# Reading a minibinder's interface with molybdopterin synthase

A tryptophan, offering both a broad aromatic face and a hydrogen-bond donor, was the most distinctive residue of this site on molybdopterin synthase catalytic subunit 1. A second tryptophan and a histidine-proline-aspartate loop lay nearby, and a 90-residue minibinder faced them with its second and third helices. All structures and effects on binding were computed estimates, untested by experiment.

Target sequence: MNEVRIAAISAEPLDVDTHLAAVDDPALGGVTTFIGRVRDNDPDAQTPVVGLEYSSHPDAETALQTIAQKAAADAVGDARVVVAVSHRIGRLDVGDAAVVIAVAAEHRAEAFAVCRAVIEDIKTSLPVWKRQVESDGTTSWKGIGG

Starting binder: GVERARRRLRRIVEETLEMALEAAERAGLTREYRELLDLIRERAAYTLKMAGSATEERVKVYAQAFVNFATKNMPDLPDFVREARELARQ

Predicted starting complex, target first:
């Protein structure tokens, strides 16, 4: 059985502890988290990144829910998995969390597998777009997945 | 109905892209504008794809959201911004 307790597009700073708390369950001992932070050396940029802005499609929150549910269903058999995930939008500085994922499962292998599937599907399919401002004043862009 | 809303969405998307390209060309079609146009085209393709299974109400949301995205990302082209906003109001 899989369960998505948070799937949110948020204009507010993301809180890792909130996501970890959301997946807290005494029967689920394998817990992992993933944090995607804004880097100054993003591979899509030619010079260091100094800031960025994410925007989202009107469907982005529904898409995120679907991504999380599908990842949980595809990556584990009948084992119970609980997922919390948020993606940030708006203006972010270097070091800010763009995405936070927490996954709890009965065992660590399932927790890792589901967490990886969530972030990979976000990068492939989540309808968010980012604009990065680089240190030389130029702008670089990344579509779907950010 | 929903088919009329889809036709309107397609017209808005296509005309907005055409206006953005024309305005960017007048501004010199810099690398930044070429990258922005590619970004806007990608969102257009996604939006039109989703419209095929969306309700009429949601398709109307897509149209306004698309124009807002395009104009927000090309603020230095005021004629484009004005024309695209006017198109969305029709």
């Amino acid at each position: 059985m899989n369960e998505v307790r948070i799937a949110a597009i948020s204009a507010e700073p993301l809180d890792v502890d909130t996501h970890l708390a959301a997946v807290d369950d005494p029967a689920l001992g394998g817990v992992t988290t993933f944090i995607g932070r804004v880097r100054d050396n993003d591979p899509d940029a030619q010079t260091p990144v100094v800031g960025l802005e994410y925007s989202s499609h009107p469907d982005a929150e529904t898409a995120l829910q679907t991504i999380a549910q599908k990842a949980a269903a595809d990556a584990v058999g009948d084992a119970r998995v609980v997922v919390a995930v948020s993606h940030r939008i708006g203006r972010l500085d270097v070091g800010d969390a763009a995405v936070v994922i927490a996954v709890a499962a009965e065992h660590r292998a399932e927790a890792f597998a589901v967490c990886r599937a969530v972030i990979e599907d976000i990068k492939t399919s989540l309808p968010v777009w980012k604009r990065q401002v680089e240190s030389d004043g130029t702008t670089s862009w990344k579509g779907i997945g950010g | 109905g929903v088919e009329r809303a889809r036709r309107r969405l397609r017209r808005i998307v296509e005309e907005t892209l055409e206006m953005a390209l024309e305005a960017a060309e007048r501004a010199g079609l810099t690398r930044e504008y070429r990258e922005l146009l590619d970004l806007i085209r990608e969102r257009a393709a996604y939006t039109l794809k989703m419209a095929g299974s969306a309700t009429e109400e949601r398709v109307k949301v897509y149209a306004q959201a698309f124009v807002n995205f395009a104009t927000k990302n090309m603020p230095d082209l005021p004629d484009f911004v004005r024309e695209a906003r006017e198109l969305a109001r029709q």

In the starting model, binder helix 2 ran across the target's Trp129 and Trp141. Helix 3 also touched both rings and reached the target loop of His57, Pro58 and Asp59. Each mutant below carried substitutions in the binder and was compared with the current lead, the best design up to that point.

## The tryptophan pair and the loop proline

The p.Leu39Ala substitution in helix 2 was predicted to strengthen binding, and this mutant became the current lead. Leucine had touched target Trp129 and Trp141, whereas alanine reached only Trp141. Elsewhere, binder Arg31 met target Gln46, and binder Glu35 gained contact with target Ser140 and a hydrogen bond to the Trp141 backbone. A smaller side chain may have let the helix settle more comfortably.

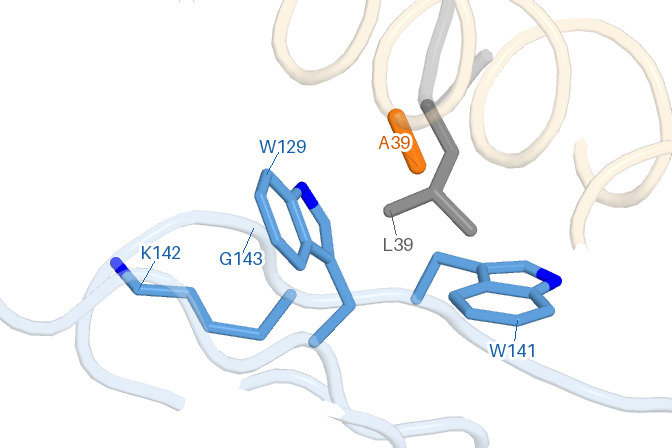
The p.Leu39Ala substitution, with the old side chain in gray, the new one in orange, and target Trp129, Trp141, Lys142 and Gly143 in blue. Here and below, any dashes link polar atoms that lie close in one sampled model; the text goes by what most predictions agree on, which may be fewer bonds.

With p.Ala65Met in helix 3, the design ranked far worse. Alanine had rested against target Pro58, and the mutant could not be placed reliably on the target. Its contacts were therefore unknown, but methionine plausibly needed more room than the proline allowed.

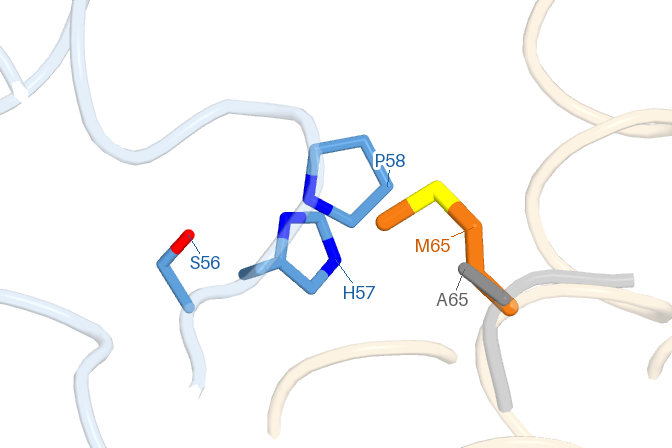
The p.Ala65Met mutant overlaid on the earlier design's pose, beside target Ser56, His57 and Pro58.

Combining p.Ala39Ser and p.Glu42Lys was expected to give a much weaker binder. Glu42 in helix 2 had hydrogen-bonded to target Trp129 and the Ile144 backbone while lying against Gly143 and Ile144. Both new residues only grazed Trp129, the binder shifted, and its Glu35 lost the backbone hydrogen bond. A lysine side chain cannot accept hydrogen bonds as glutamate does, a likely explanation, although it was not tested alone.

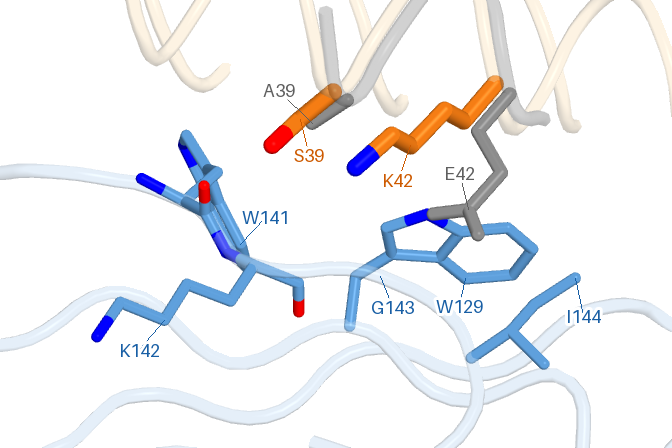
The p.Glu42Lys and p.Ala39Ser substitutions, with target Trp129, Trp141, Gly143 and Ile144.

The helix 2 mutant p.Arg43Phe ranked better and took over as the current lead. Arginine had leaned on target Trp129 and hydrogen-bonded to the Ser56 backbone. Phenylalanine gave up that bond but touched both Trp129 and His57, suggesting that an aromatic ring suited the space between these target rings.

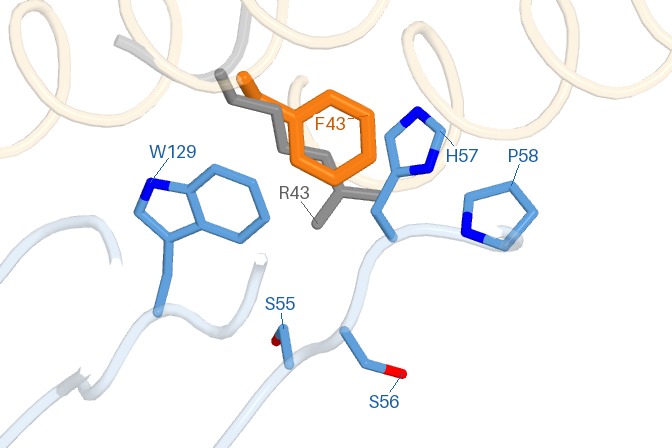
The p.Arg43Phe substitution among target Ser56, His57 and Trp129.

Pairing p.Ala39Ser with p.Asn68Asp left the ranking about the same, and neither was kept. Serine preserved alanine's contact with target Trp141, while position 68 in helix 3 had no lasting target contact in either form. This tolerance of serine pointed toward Lys42 as the main liability in the earlier pair.

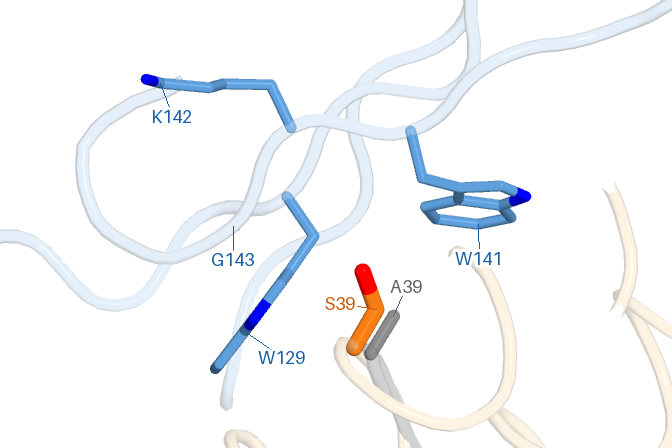
The p.Ala39Ser substitution beside target Trp129 and Trp141.

## The histidine loop and its neighboring strands

Together, p.Tyr46Leu and p.Tyr62Asn were predicted to weaken binding greatly. Leu46 in helix 2 still touched target His57 and Pro127. In helix 3, Tyr62 had covered target His57, Pro58 and Asp59 and hydrogen-bonded to Asp59, but asparagine only brushed them. Binder Val61 also lost contact with Pro58, although Phe43 gained it. Reduced aromatic coverage of the loop probably mattered, but the two effects could not be separated.

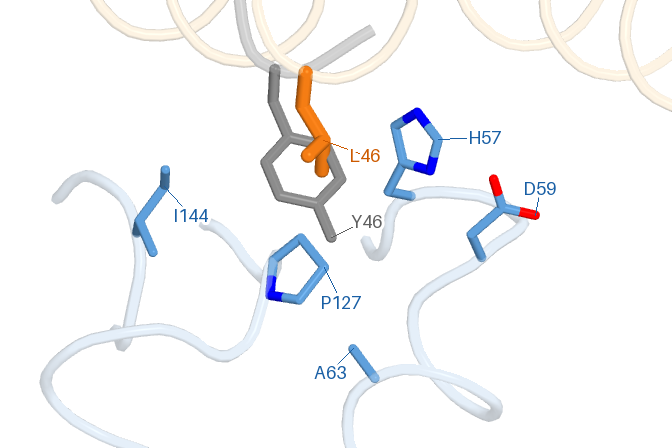
The p.Tyr46Leu substitution, with target His57, Asp59 and Pro127.

The helix 3 mutant carrying p.Arg58Asn and p.Phe69Val ranked far worse. Binder Arg58 had formed a salt bridge with target Asp59 and a hydrogen bond to the Pro58 backbone, while Phe69 had lain against target Ser55, Trp129 and Trp141. No dependable arrangement of the complex emerged, perhaps because shortening both side chains removed support from the loop and the strands at once.

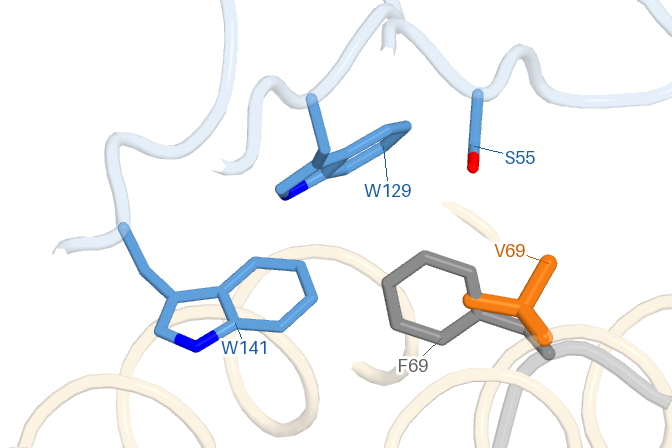
The p.Phe69Val substitution, with target Ser55, Trp129 and Trp141.

A weaker binder was expected from p.Tyr46Trp with p.Lys72Met. Tryptophan retained tyrosine's contacts with target His57 and Pro127 and added Ala63. Methionine in helix 3 lost lysine's salt bridge to target Glu53 and found no steady partner. Either the bulkier ring or the lost charge could have been responsible; added contact did not guarantee a better design.

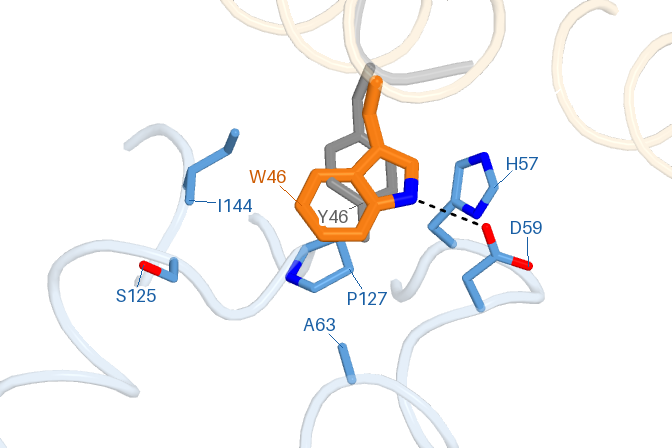
The p.Tyr46Trp substitution near target His57, Ala63 and Pro127.

## The helix faces along the site

The helix 2 pair p.Ala39Val and p.Thr47Ser was predicted to strengthen binding, and both entered the current lead. Valine touched target Trp129 as well as Trp141, and serine maintained threonine's hydrogen bond to target His57. Binder Glu35 stopped resting on Trp141, and Phe69 on Trp129. Valine may have reached both rings without leucine's bulk, although its share of the gain was not isolated.

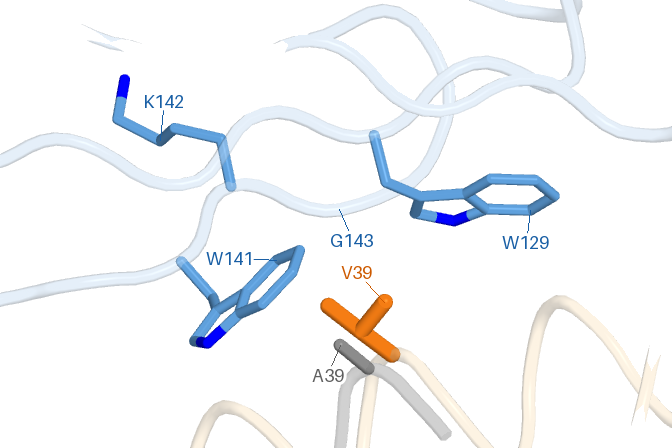
The p.Ala39Val substitution next to target Trp129 and Trp141.

Introducing p.Leu36Tyr and p.Ala65Ile made the design rank far worse. Position 36 in helix 2 still touched target Trp141, and position 65 still touched target Pro58, so the contacts did not explain the drop. Crowding at the proline would fit the earlier methionine result, but tyrosine could also have contributed.

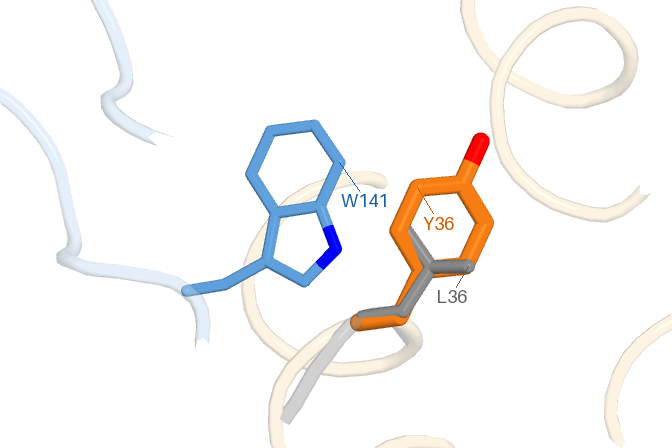
The p.Leu36Tyr substitution beside target Trp141.

## The rim, the supporting helix and the loop's flank

Predicted binding hardly changed with p.Val2Ala and p.Lys72Arg, so the current lead stood. Position 2 in helix 1 made no stable target contact before or after. Arginine failed to preserve the salt bridge to target Glu53, suggesting that this bridge was dispensable and casting more suspicion on Trp46 in the earlier pair.

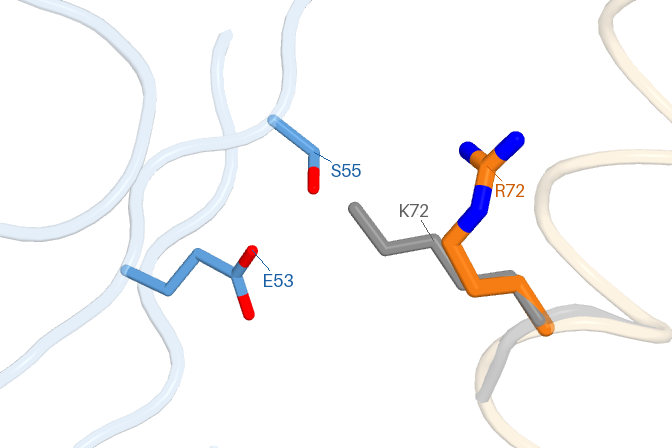
The p.Lys72Arg substitution, with target Glu53 and Ser55.

The p.Leu21Glu mutant ranked about level with the current lead and was set aside. Neither residue at this helix 1 position engaged the target, which may explain why adding a charge mattered little.

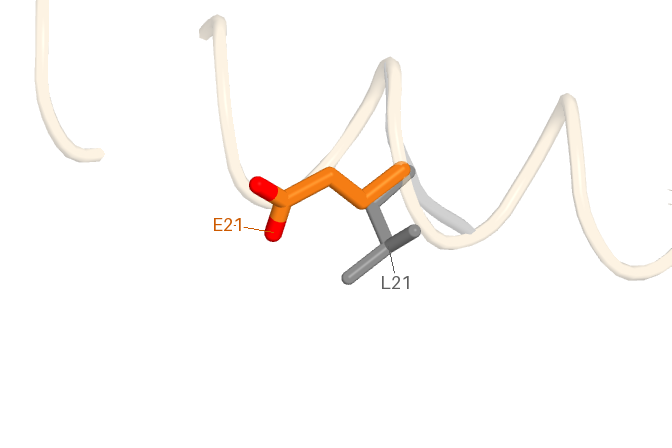
The p.Leu21Glu substitution, with no target residue close enough to draw.

On its own, p.Tyr46Asp was predicted to weaken binding sharply. Aspartate kept contact with target Pro127 but lost His57, and binder Arg58 lost its hydrogen bond to the target's Pro58 backbone. New contacts from binder Glu35, Glu42 and Met50 to target Trp141, Ile144 and His57, respectively, did not compensate. A short, charged side chain was apparently a poor replacement for a ring against histidine and proline.

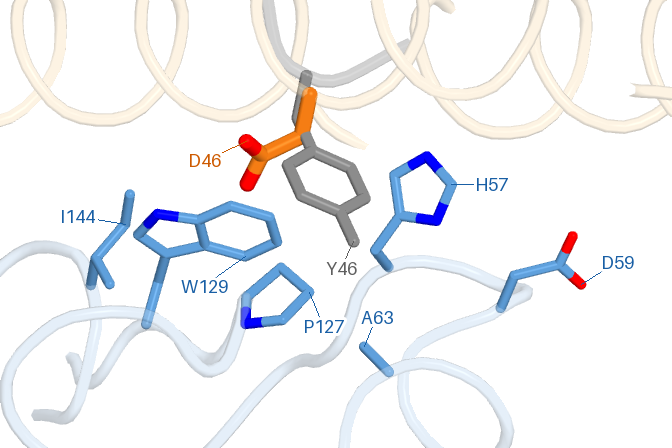
The p.Tyr46Asp substitution among target His57, Pro127 and Ile144.

Little difference in rank followed p.Val13Ile and p.Leu29Met, and neither was carried forward. These positions, in helix 1 and a loop, stayed hydrophobic and had no persistent target contact in either design.

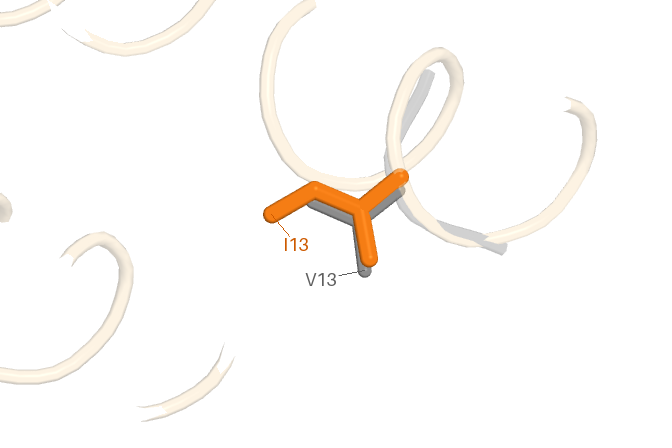
The p.Val13Ile substitution, with no target residue within drawing range.

## The periphery of the interface

The p.Asn73Phe mutant was expected to bind about as well as the current lead, which stayed in place. Asparagine in helix 3 had touched target Trp141, and phenylalanine additionally reached target Glu53 and Arg131. Placing a nonpolar ring beside these charged residues may have offered little net benefit.

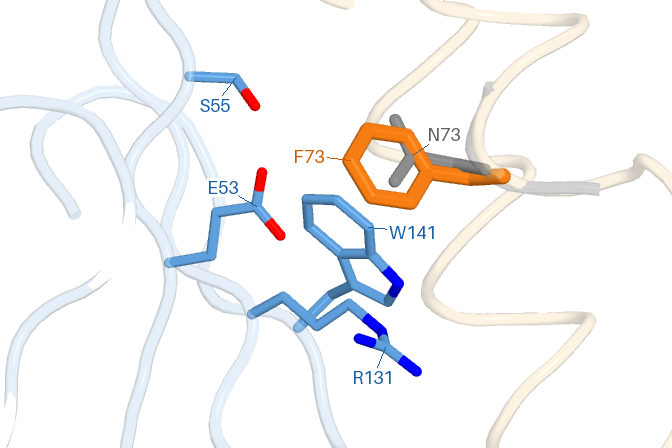
The p.Asn73Phe substitution, with target Glu53, Arg131 and Trp141.

With p.Ile40Met and p.Glu83Ala, the design ranked better and became the current lead. Neither position 40 in helix 2 nor position 83 in helix 4 held a steady target contact before or after, although binder Glu35 again rested against target Trp141. An indirect effect on the helical bundle was possible, but the contacts did not establish a cause.

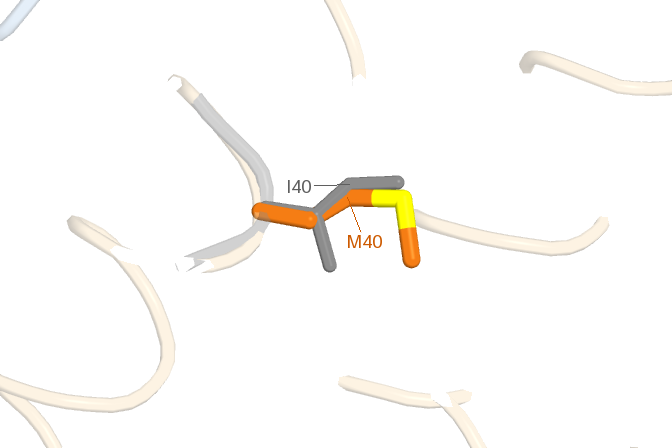
The p.Ile40Met substitution, with no target residue near enough to show.

The helix 2 substitution p.Met50Gly left predicted binding essentially unchanged and was not retained. Methionine had only skimmed target Asp59, and glycine made no lasting contact, so there was apparently little to lose.

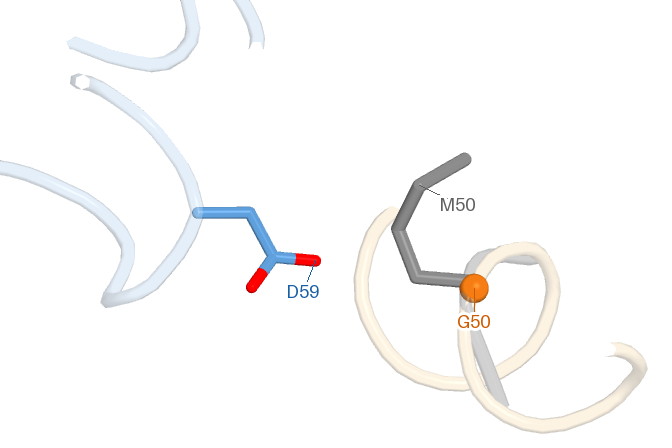
The p.Met50Gly substitution near target Asp59.

## The whole interface

The best design carried p.Leu39Val, p.Ile40Met, p.Arg43Phe, p.Thr47Ser and p.Glu83Ala relative to the start. It ranked far better than the starting binder, and its interface was predicted with confidence.

Final binder: GVERARRRLRRIVEETLEMALEAAERAGLTREYRELLDVMREFAAYSLKMAGSATEERVKVYAQAFVNFATKNMPDLPDFVRAARELARQ

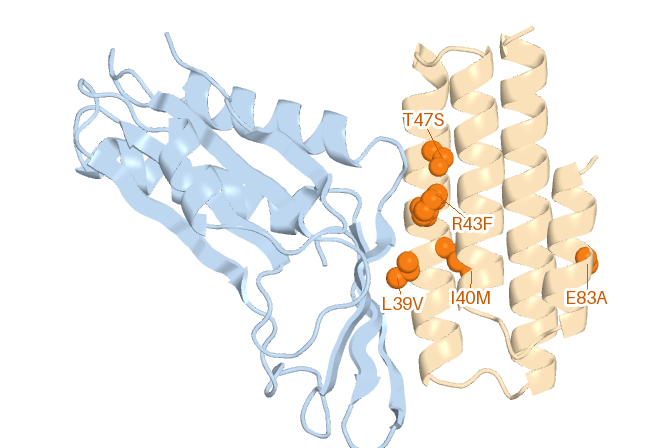
The final complex, with the target in pale blue, the binder in pale orange and side chains that differ from the start as orange spheres.

At the target's tryptophans, the predictions favored a compact residue at binder position 39, with valine in the best design, and phenylalanine at 43 against Trp129 and His57. Binder Leu36, Phe69 and Asn73 surrounded target Trp141. Glutamates supplied hydrogen bonds, from binder Glu42 to target Trp129 and the Ile144 backbone, from Glu35 to the Trp141 backbone, and from Glu32 to Thr139.

At the target's histidine loop, the favored designs kept tyrosines at binder positions 46 and 62, a small hydroxyl side chain at 47, arginine at 58 opposite Asp59, and Val61 and Ala65 against Pro58. The predictions argued most directly against methionine at 65 and aspartate at 46. Paired substitutions also cautioned against lysine at 42, leucine or tryptophan at 46, larger residues at 36 and 65, and shorter ones at 58, 62 and 69. The salt bridge from position 72 and extra contacts from position 73 appeared to matter little.